Biochemist: How does a small helical binder cover a protein surface where aromatic and aliphatic side chains lie among charges of both signs? That is the problem posed by this site on an ankyrin repeat protein from Aspergillus.

The target sequence is: MSSELYKISPASLKYLETPELWKIIESDGELAPHAKDIVQKRFINYNIYTVPSAKAFKKLTDHSSDPITDIIRYDRVKTLKCLVDTGLNLQHYSRSGWKLLGLALASKAERISRYLIDTSSPEDLCGRIGASNDSEDGAFLSLAATWDASIFQHLWDRVRHIPSKQRRLSDDAVYALCKFCDARLAELLLADGIDLAAFVHGDSGETAWHAAAECATDLEFLKWIAVRSPGTINERTVEGTTPLIKAAACNRFPEIVVFLLSRGADPALVNDAGETAASLAQRYGNQALVDLLTDKE

The starting minibinder, 80 residues long, is: MSLKELVEEFLEMLKDPKTTDYELSHFFYKIQDVKDYSLEELYEVQDIAYDSLDEIQKAHMKPFFMLFLHISSLIKEARQ

Folding the sequences together gives this model.
């Protein structure tokens, strides 16, 4: 592609709509400083960050959508930084109770989430979306845990020294940490007082063995659990599901089932519907797994 | 029903303290089954969910986050 596609003059940038300037800023090319200057001047002229709600901001600017939401949607961290440099008060941003970090995490905006994690105080990072919302499911740690192991670890590293009662994690979030099947993260959490191998999900009775049975693609996390909680390999959920039954129903990697069997998973156990791991493998047409579970010759 | 229509109805269920967990789980399955939508529709649905947060019953915050994260995952997939 010819380099002349990129030779738009700095003088012509003033005729572009603000979202097009954001794309130029994100490119970090020769025109990015000029695009930043124009965006900062437009931003100052609207005086928009003394108004803390998306609804008011939308009315003030006559835009079809909240510019901050668009920045989040496209993960435009360089554009966000540009606005912060002109005086955007991130603590003043609110959209129907959303705090900016909560919005970024829930929207899976990786670069913006990491930026906000890096630039917020540990006390603010122990927070949650919406000041009137007291649910631990809305805690920033819980949102990260239900999204991505690396983002969660980044946030955890900032707050791991804060007392455990201030570090809010929902029960579902702890189970989601198990479903990452990340032995290194599990060891880090154990050192900080969160023992995934001992965890039992309150509503379902699912354990780390169940999470690994469902979600593992290799044996590393399974081996980690086996050292620390070998006696729970046959634990039943509230519906009677064992880890072996879960693997037979949900996991496409037969080496997971082989490992579970080698560590004492009992193929004769049934869930509350009377189903064994083998009967579920048969129902789903997985003959290789049926053969493994029935020890056929 | 369109994805937008299903999400709007689900959000109304989340605003009603009488809605049961069974009703929510069953209805969310319908939302997960929708495969016919555009990126523009996903952004519209995301905006509607954004603006609903302060009206959601405290008891229904878990299914609300499940919905929102589902929409966000679909947006990420559609952009790839």
């Amino acid at each position: 592609m010819s380099s002349e596609l990129y030779k738009i003059s700095p003088a012509s940038l003033k005729y572009l709509e603000t979202p097009e300037l954001w794309k130029i800023i994100e490119s970090d090319g020769e025109l990015a400083p000029h695009a930043k200057d124009i965006v900062q001047k437009r931003f100052i002229n609207y005086n928009i960050y003394t108004v803390p709600s998306a609804k008011a901001f939308k009315k003030l600017t006559d835009h079809s959508s909240d510019p901050i939401t668009d920045i989040i949607r496209y993960d435009r961290v360089k554009t966000l930084k540009c606005l912060v440099d002109t005086g955007l008060n991130l603590q003043h941003y609110s959209r129907s109770g959303w705090k900016l970090l909560g919005l970024a995490l829930a929207s899976k905006a990786e670069r913006i989430s990491r930026y906000l994690i890096d630039t917020s105080s540990p006390e603010d990072l122990c927070g949650r979306i919406g000041a009137s919302n007291d649910s631990e499911d809305g805690a920033f740690l819980s949102l990260a845990a239900t999204w991505d192991a690396s983002i969660f670890q980044h946030l955890w590293d900032r707050v791991r020294h804060i007392p455990s009662k201030q570090r809010r994690l929902s029960d579902d979030a702890v189970y989601a940490l198990c479903k990452f099947c990340d032995a290194r993260l599990a060891e880090l959490l154990l050192a900080d007082g969160i023992d995934l191998a001992a965890f039992v999900h309150g509503d379902s009775g699912e354990t780390a063995w169940h999470a690994a049975a469902e979600c593992a693609t290799d044996l590393e996390f399974l081996k980690w659990i086996a050292v620390r909680s070998p006696g729970t390999i046959n634990e039943r959920t509230v519906e009677g599901t064992t880890p072996l039954i879960k693997a037979a129903a949900c996991n496409r990697f037969p080496e997971i089932v082989v490992f579970l069997l080698s560590r004492g998973a009992d193929p004769a156990l049934v869930n509350d519907a009377g189903e064994t791991a083998a009967s579920l493998a048969q129902r789903y047409g997985n003959q290789a797994l049926v053969d493994l579970l029935t020890d056929k010759e | 029903m369109s994805l937008k229509e299903l999400v709007e109805e689900f959000l109304e269920m989340l605003k009603d303290p009488k809605t049961t967990d069974y009703e929510l789980s069953h209805f969310f399955y319908k939302i997960q089954d929708v495969k016919d939508y555009s990126l523009e529709e996903l952004y519209e649905v995301q905006d509607i969910a954004y603006d609903s947060l302060d009206e959601i019953q405290k008891a229904h915050m878990k299914p609300f986050f499940m919905l929102f994260l589902h929409i966000s995952s679909l947006i990420k997939e559609a952009r790839q």

Structural biologist: It has to bury the greasy groups while leaving the polar ones with partners or water, and it brings its third and fourth helices to the task. All the structures and outcomes here come from a computational model, so they are plausible but untested by experiment.

Biochemist: What does K to R at position 62, in the binder's fourth helix, do?

Structural biologist: Predicted binding is improved, and this candidate becomes the parent sequence for further mutations. Lysine forms a salt bridge with target D172. Arginine keeps it, adds one to D203 and lies against D137, so its broad guanidinium probably spans this acidic patch better.

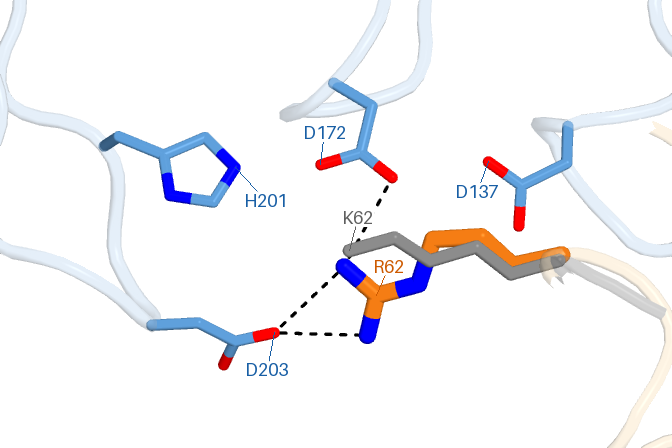
K to R at position 62, with the old side chain gray, the new one orange, and target D137, D172, H201 and D203 blue. In every panel, a dashed line is a polar contact in that particular model; the text counts only contacts that most of the models share.

Biochemist: And R to Q at position 62?

Structural biologist: That ranks far higher and is carried forward. Glutamine gives up the salt bridges, stays against target D172 and hydrogen bonds to T146. Binder M61 leaves target N133 and S135, while binder F65 gains target S142 and binder L69 gains target T146 and W147. I infer that the neutral amide lets the helix settle into better packing.

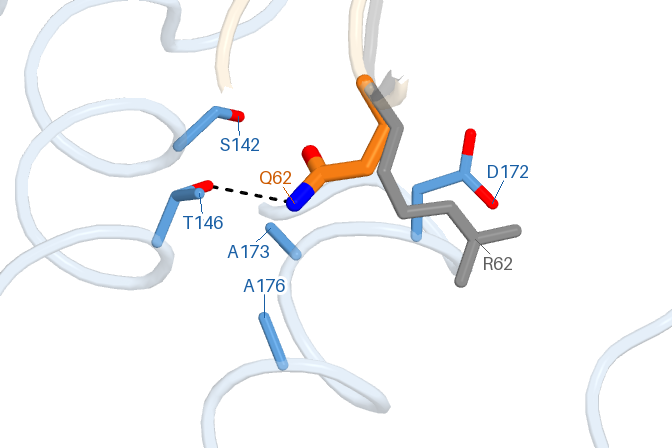
R to Q at position 62, the old binder overlaid on the new pose, with target S142, T146, D172, A173 and A176.

Biochemist: What about Q to H at position 62?

Structural biologist: It is predicted to bind worse, so glutamine stays. Histidine still touches target D172 but lacks the hydrogen bond to T146, perhaps because a rigid ring cannot place its polar atoms as the amide does.

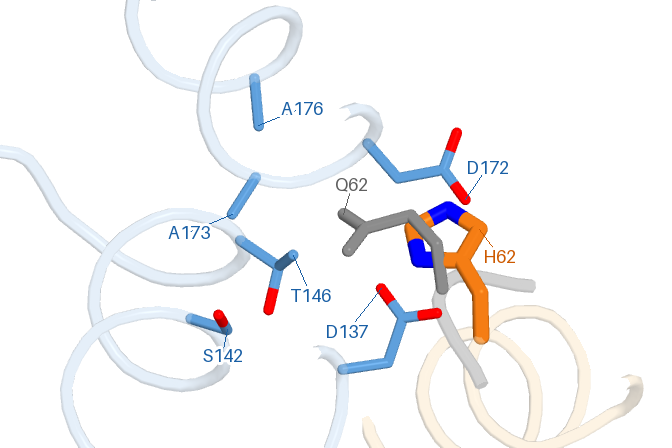
Q to H at position 62, near target D137, S142, T146 and D172.

Biochemist: Further along that helix, how does L to R at position 69 fare?

Structural biologist: Predicted binding is reduced, and leucine remains. It nestles among target A106, K108, L143, T146 and W147. Arginine hydrogen bonds to the target backbone at L105, L143 and T146, but binder Q62 loses its contacts and binder Y50 loses its bond to target S107. The new bonds may not repay those losses and the cost of partly burying a charge.

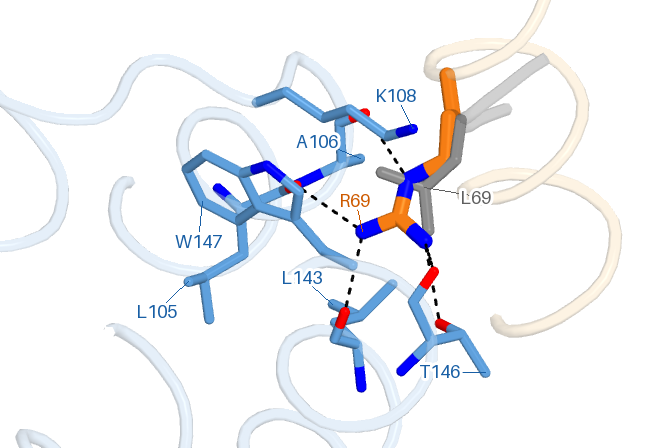
L to R at position 69, among target L105, A106, K108, L143, T146 and W147.

Biochemist: What happens next door with F to T at position 68?

Structural biologist: The candidate ranks far lower and is dropped. Phenylalanine rests on target W98 and A106. With threonine, the binder cannot be placed reliably, so there are no new contacts to interpret. One possibility is that a polar, beta-branched residue unsettles the helix.

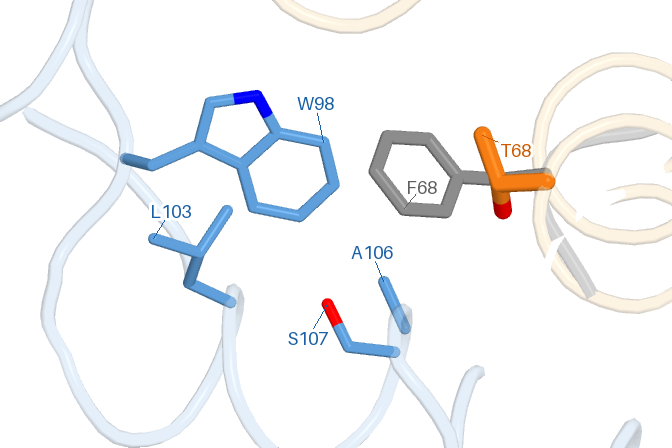
F to T at position 68, overlaid on the parent's pose, with target W98, L103, A106 and S107.

Biochemist: In the third helix, what comes of Y to F at position 50?

Structural biologist: This one is predicted to bind more tightly and becomes the parent sequence. Tyrosine touches target T69, R95 and L103 and hydrogen bonds to S107. Phenylalanine loses T69 and S107, keeps the backbone hydrogen bond to W98, and adds packing against W98 and A106. Without its hydroxyl, the ring seems freer to fit the nonpolar surface.

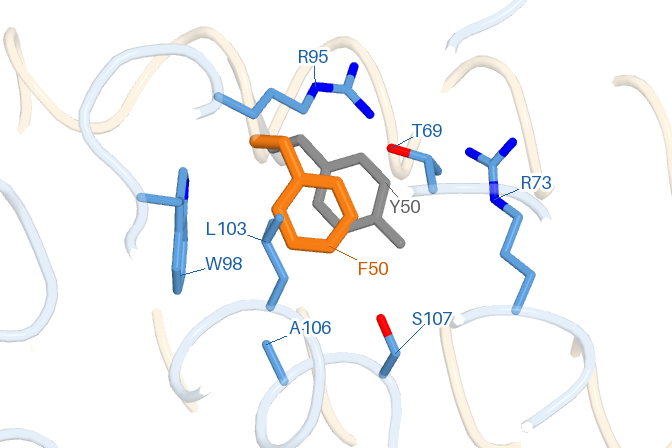
Y to F at position 50, with target T69, R95, W98, L103, A106 and S107.

Biochemist: How about S to N at position 72, in the fourth helix?

Structural biologist: Predicted binding is sharply reduced, so serine is kept. It hydrogen bonds to the backbone of target A106, close against S107 and K108. The asparagine candidate has no trustworthy pose, though I suspect the amide is too large for so close an approach.

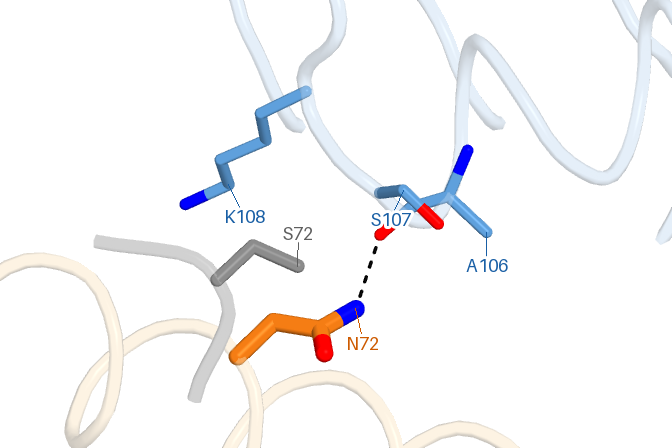
S to N at position 72, beside target A106, S107 and K108.

Biochemist: And Q to Y at position 46, in the third helix?

Structural biologist: It is predicted to bind far more weakly and is set aside. Glutamine hydrogen bonds to target R73. A bulky ring might break that bond or crowd the interface, but the modelled arrangement is too uncertain to say.

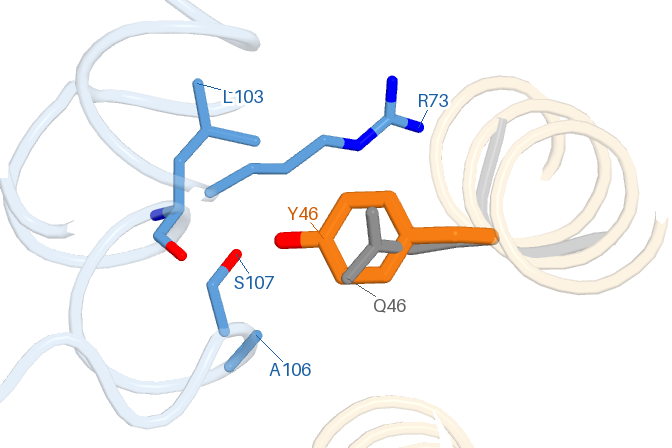
Q to Y at position 46, overlaid on the parent's pose, with target R73, L103, A106 and S107.

Biochemist: One turn earlier, what does Y to W at position 43 give?

Structural biologist: A lower ranking, which leaves tyrosine in place. Both rings lie against target R73, with the same backbone hydrogen bond. Tyrosine also hydrogen bonds to target Y74, whereas tryptophan only touches it, so that polar link may matter more than extra surface.

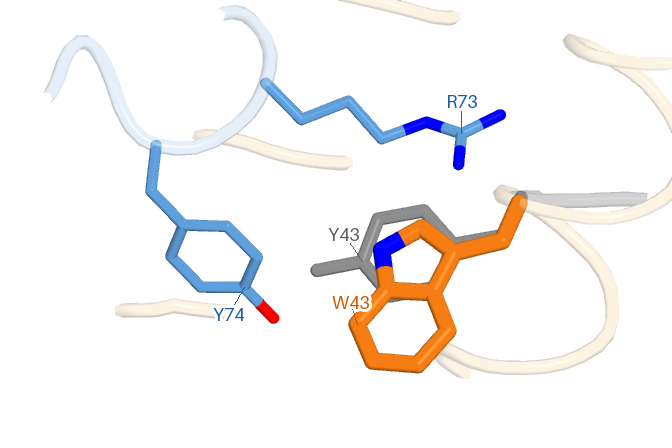
Y to W at position 43, with target R73 and Y74.

Biochemist: Back in the fourth helix, what about F to A at position 68?

Structural biologist: It is predicted to bind better, and alanine joins the parent sequence. The ring's packing on target W98 and A106 shrinks to a graze of A106, but binder L69 gains contact with target A106 and L143. Since threonine fares so poorly, smaller size alone cannot explain this. Alanine may make room for its neighbor while also favoring the helix.

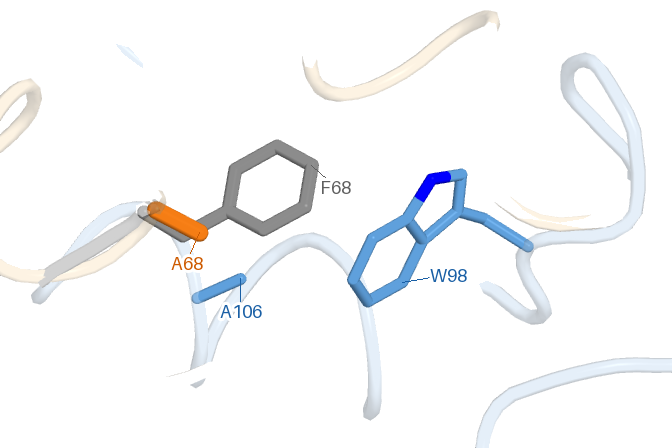
F to A at position 68, facing target W98 and A106.

Biochemist: Near the end of that helix, how does R to K at position 79 compare?

Structural biologist: Predicted binding is essentially unchanged, and arginine stays. Either residue hydrogen bonds to the backbone of target R73 and leans on Y74. Binder Y43 loses its bond to target Y74 without evident cost, which tempers my explanation for tryptophan.

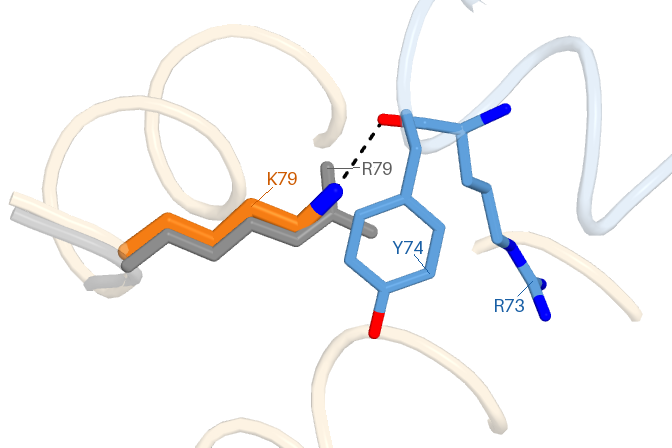
R to K at position 79, with target R73 and Y74.

Biochemist: And K to Q at position 76, a turn back?

Structural biologist: It ranks about level, so the parent sequence stands. Both side chains hydrogen bond to the backbone of target K108, suggesting that a neutral donor is enough.

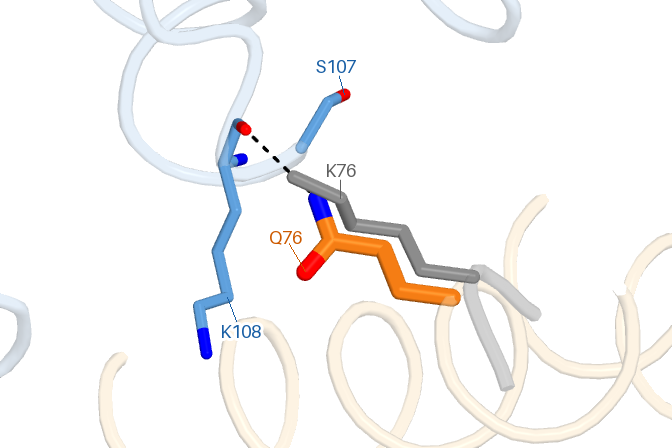
K to Q at position 76, near target S107 and K108.

Biochemist: What follows from D to L at position 47, in the third helix?

Structural biologist: Predicted binding hardly moves, and aspartate is retained. Its salt bridges with target R73 and R95 give way to leucine packing against R73, and binder F50 loses touch with target R95. Those ion pairs may earn little more than they cost in shed water.

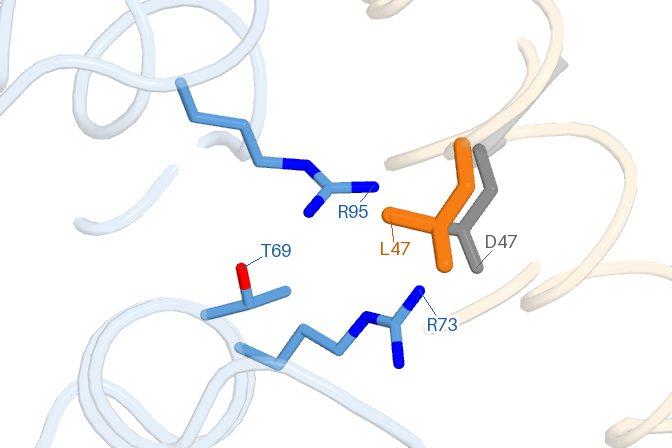
D to L at position 47, with target T69, R73 and R95.

Biochemist: What about S to N at position 73, in the fourth helix?

Structural biologist: The candidate is predicted to bind about as well and is not adopted. Asparagine keeps serine's hydrogen bond to target K108 and also rests against it, while binder K58 reaches target E136. The added contacts bring no clear benefit.

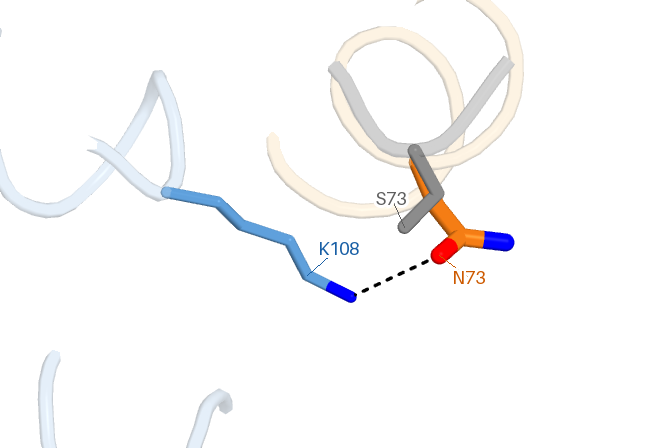
S to N at position 73, beside target K108.

Biochemist: How does R to E at position 79 turn out?

Structural biologist: The ranking is much the same, and arginine again stays. Glutamate still touches target Y74 but loses the bond to the backbone of R73. Binder K76 switches from target K108 to that backbone, possibly compensating.

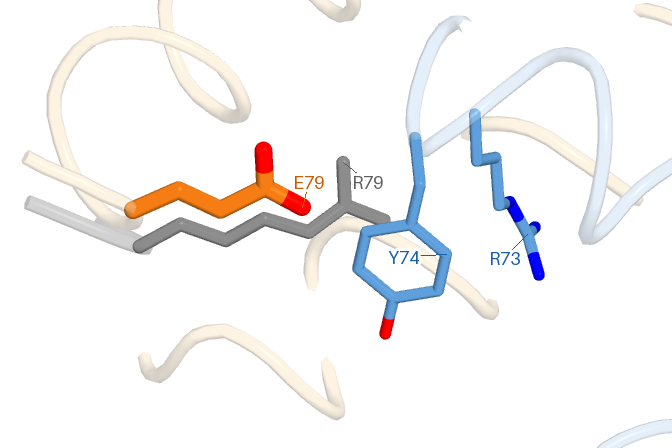
R to E at position 79, with target R73 and Y74.

Biochemist: And S to M at position 73?

Structural biologist: Predicted binding is about unchanged, so serine remains. Methionine trades the hydrogen bond to target K108 for packing against it, apparently an even exchange.

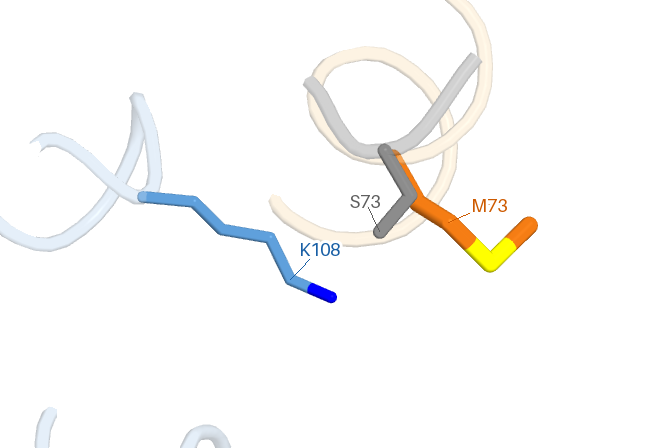
S to M at position 73, beside target K108.

Biochemist: What does Y to H at position 43 do?

Structural biologist: It ranks alongside the parent sequence without replacing it. Histidine preserves tyrosine's contacts with target R73 and, unlike tryptophan, the hydrogen bond to Y74. Binder I75 gains contact with target R73 as binder R79 loses its bond there. A smaller polar ring seems sufficient.

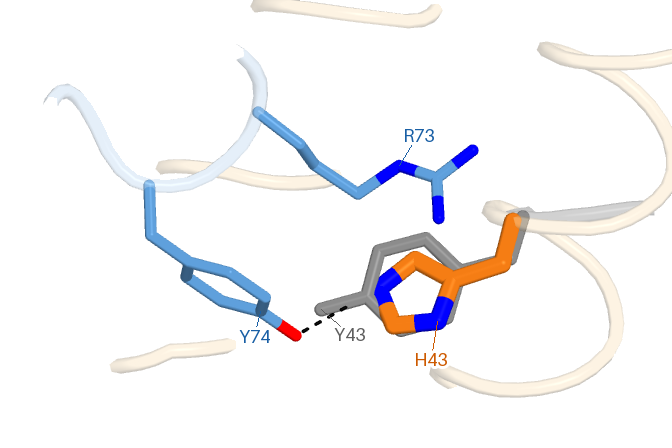
Y to H at position 43, with target R73 and Y74.

Biochemist: Which candidate ranks highest overall?

Structural biologist: The one combining Y to F at position 50, K to Q at position 62 and F to A at position 68. It ranks far above the start, and its interface is predicted with confidence.

Its sequence is: MSLKELVEEFLEMLKDPKTTDYELSHFFYKIQDVKDYSLEELYEVQDIAFDSLDEIQKAHMQPFFMLALHISSLIKEARQ

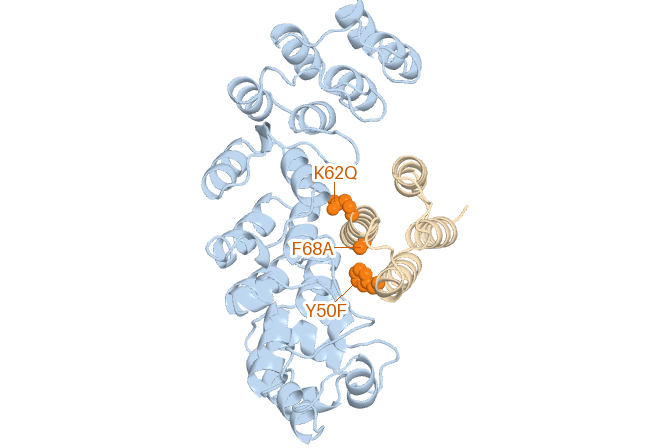
The whole final complex, with the target pale blue, the binder pale orange and side chains that differ from the start as orange spheres.

Biochemist: So what does this target want from a binder?

Structural biologist: The predictions favor a nonpolar center, with binder F50, L53 and F64 around target W98, and binder F65 and L69 against target L143 and T146. Beside it, they prefer alanine at binder position 68 and well-fitted neutral hydrogen bonders: Q62 to target T146, S72 to the backbone of target A106, and Q46 to target R73. Binder position 43 takes tyrosine or histidine, while 47, 73, 76 and 79 tolerate the replacements tried.

They disfavor a bulkier residue such as tyrosine at 46 or asparagine at 72, and threonine at 68, most strongly. Tryptophan at 43, histidine at 62 and arginine at 69 also rank lower. In these models, the fit of the central packing appears to count for more than extra salt bridges.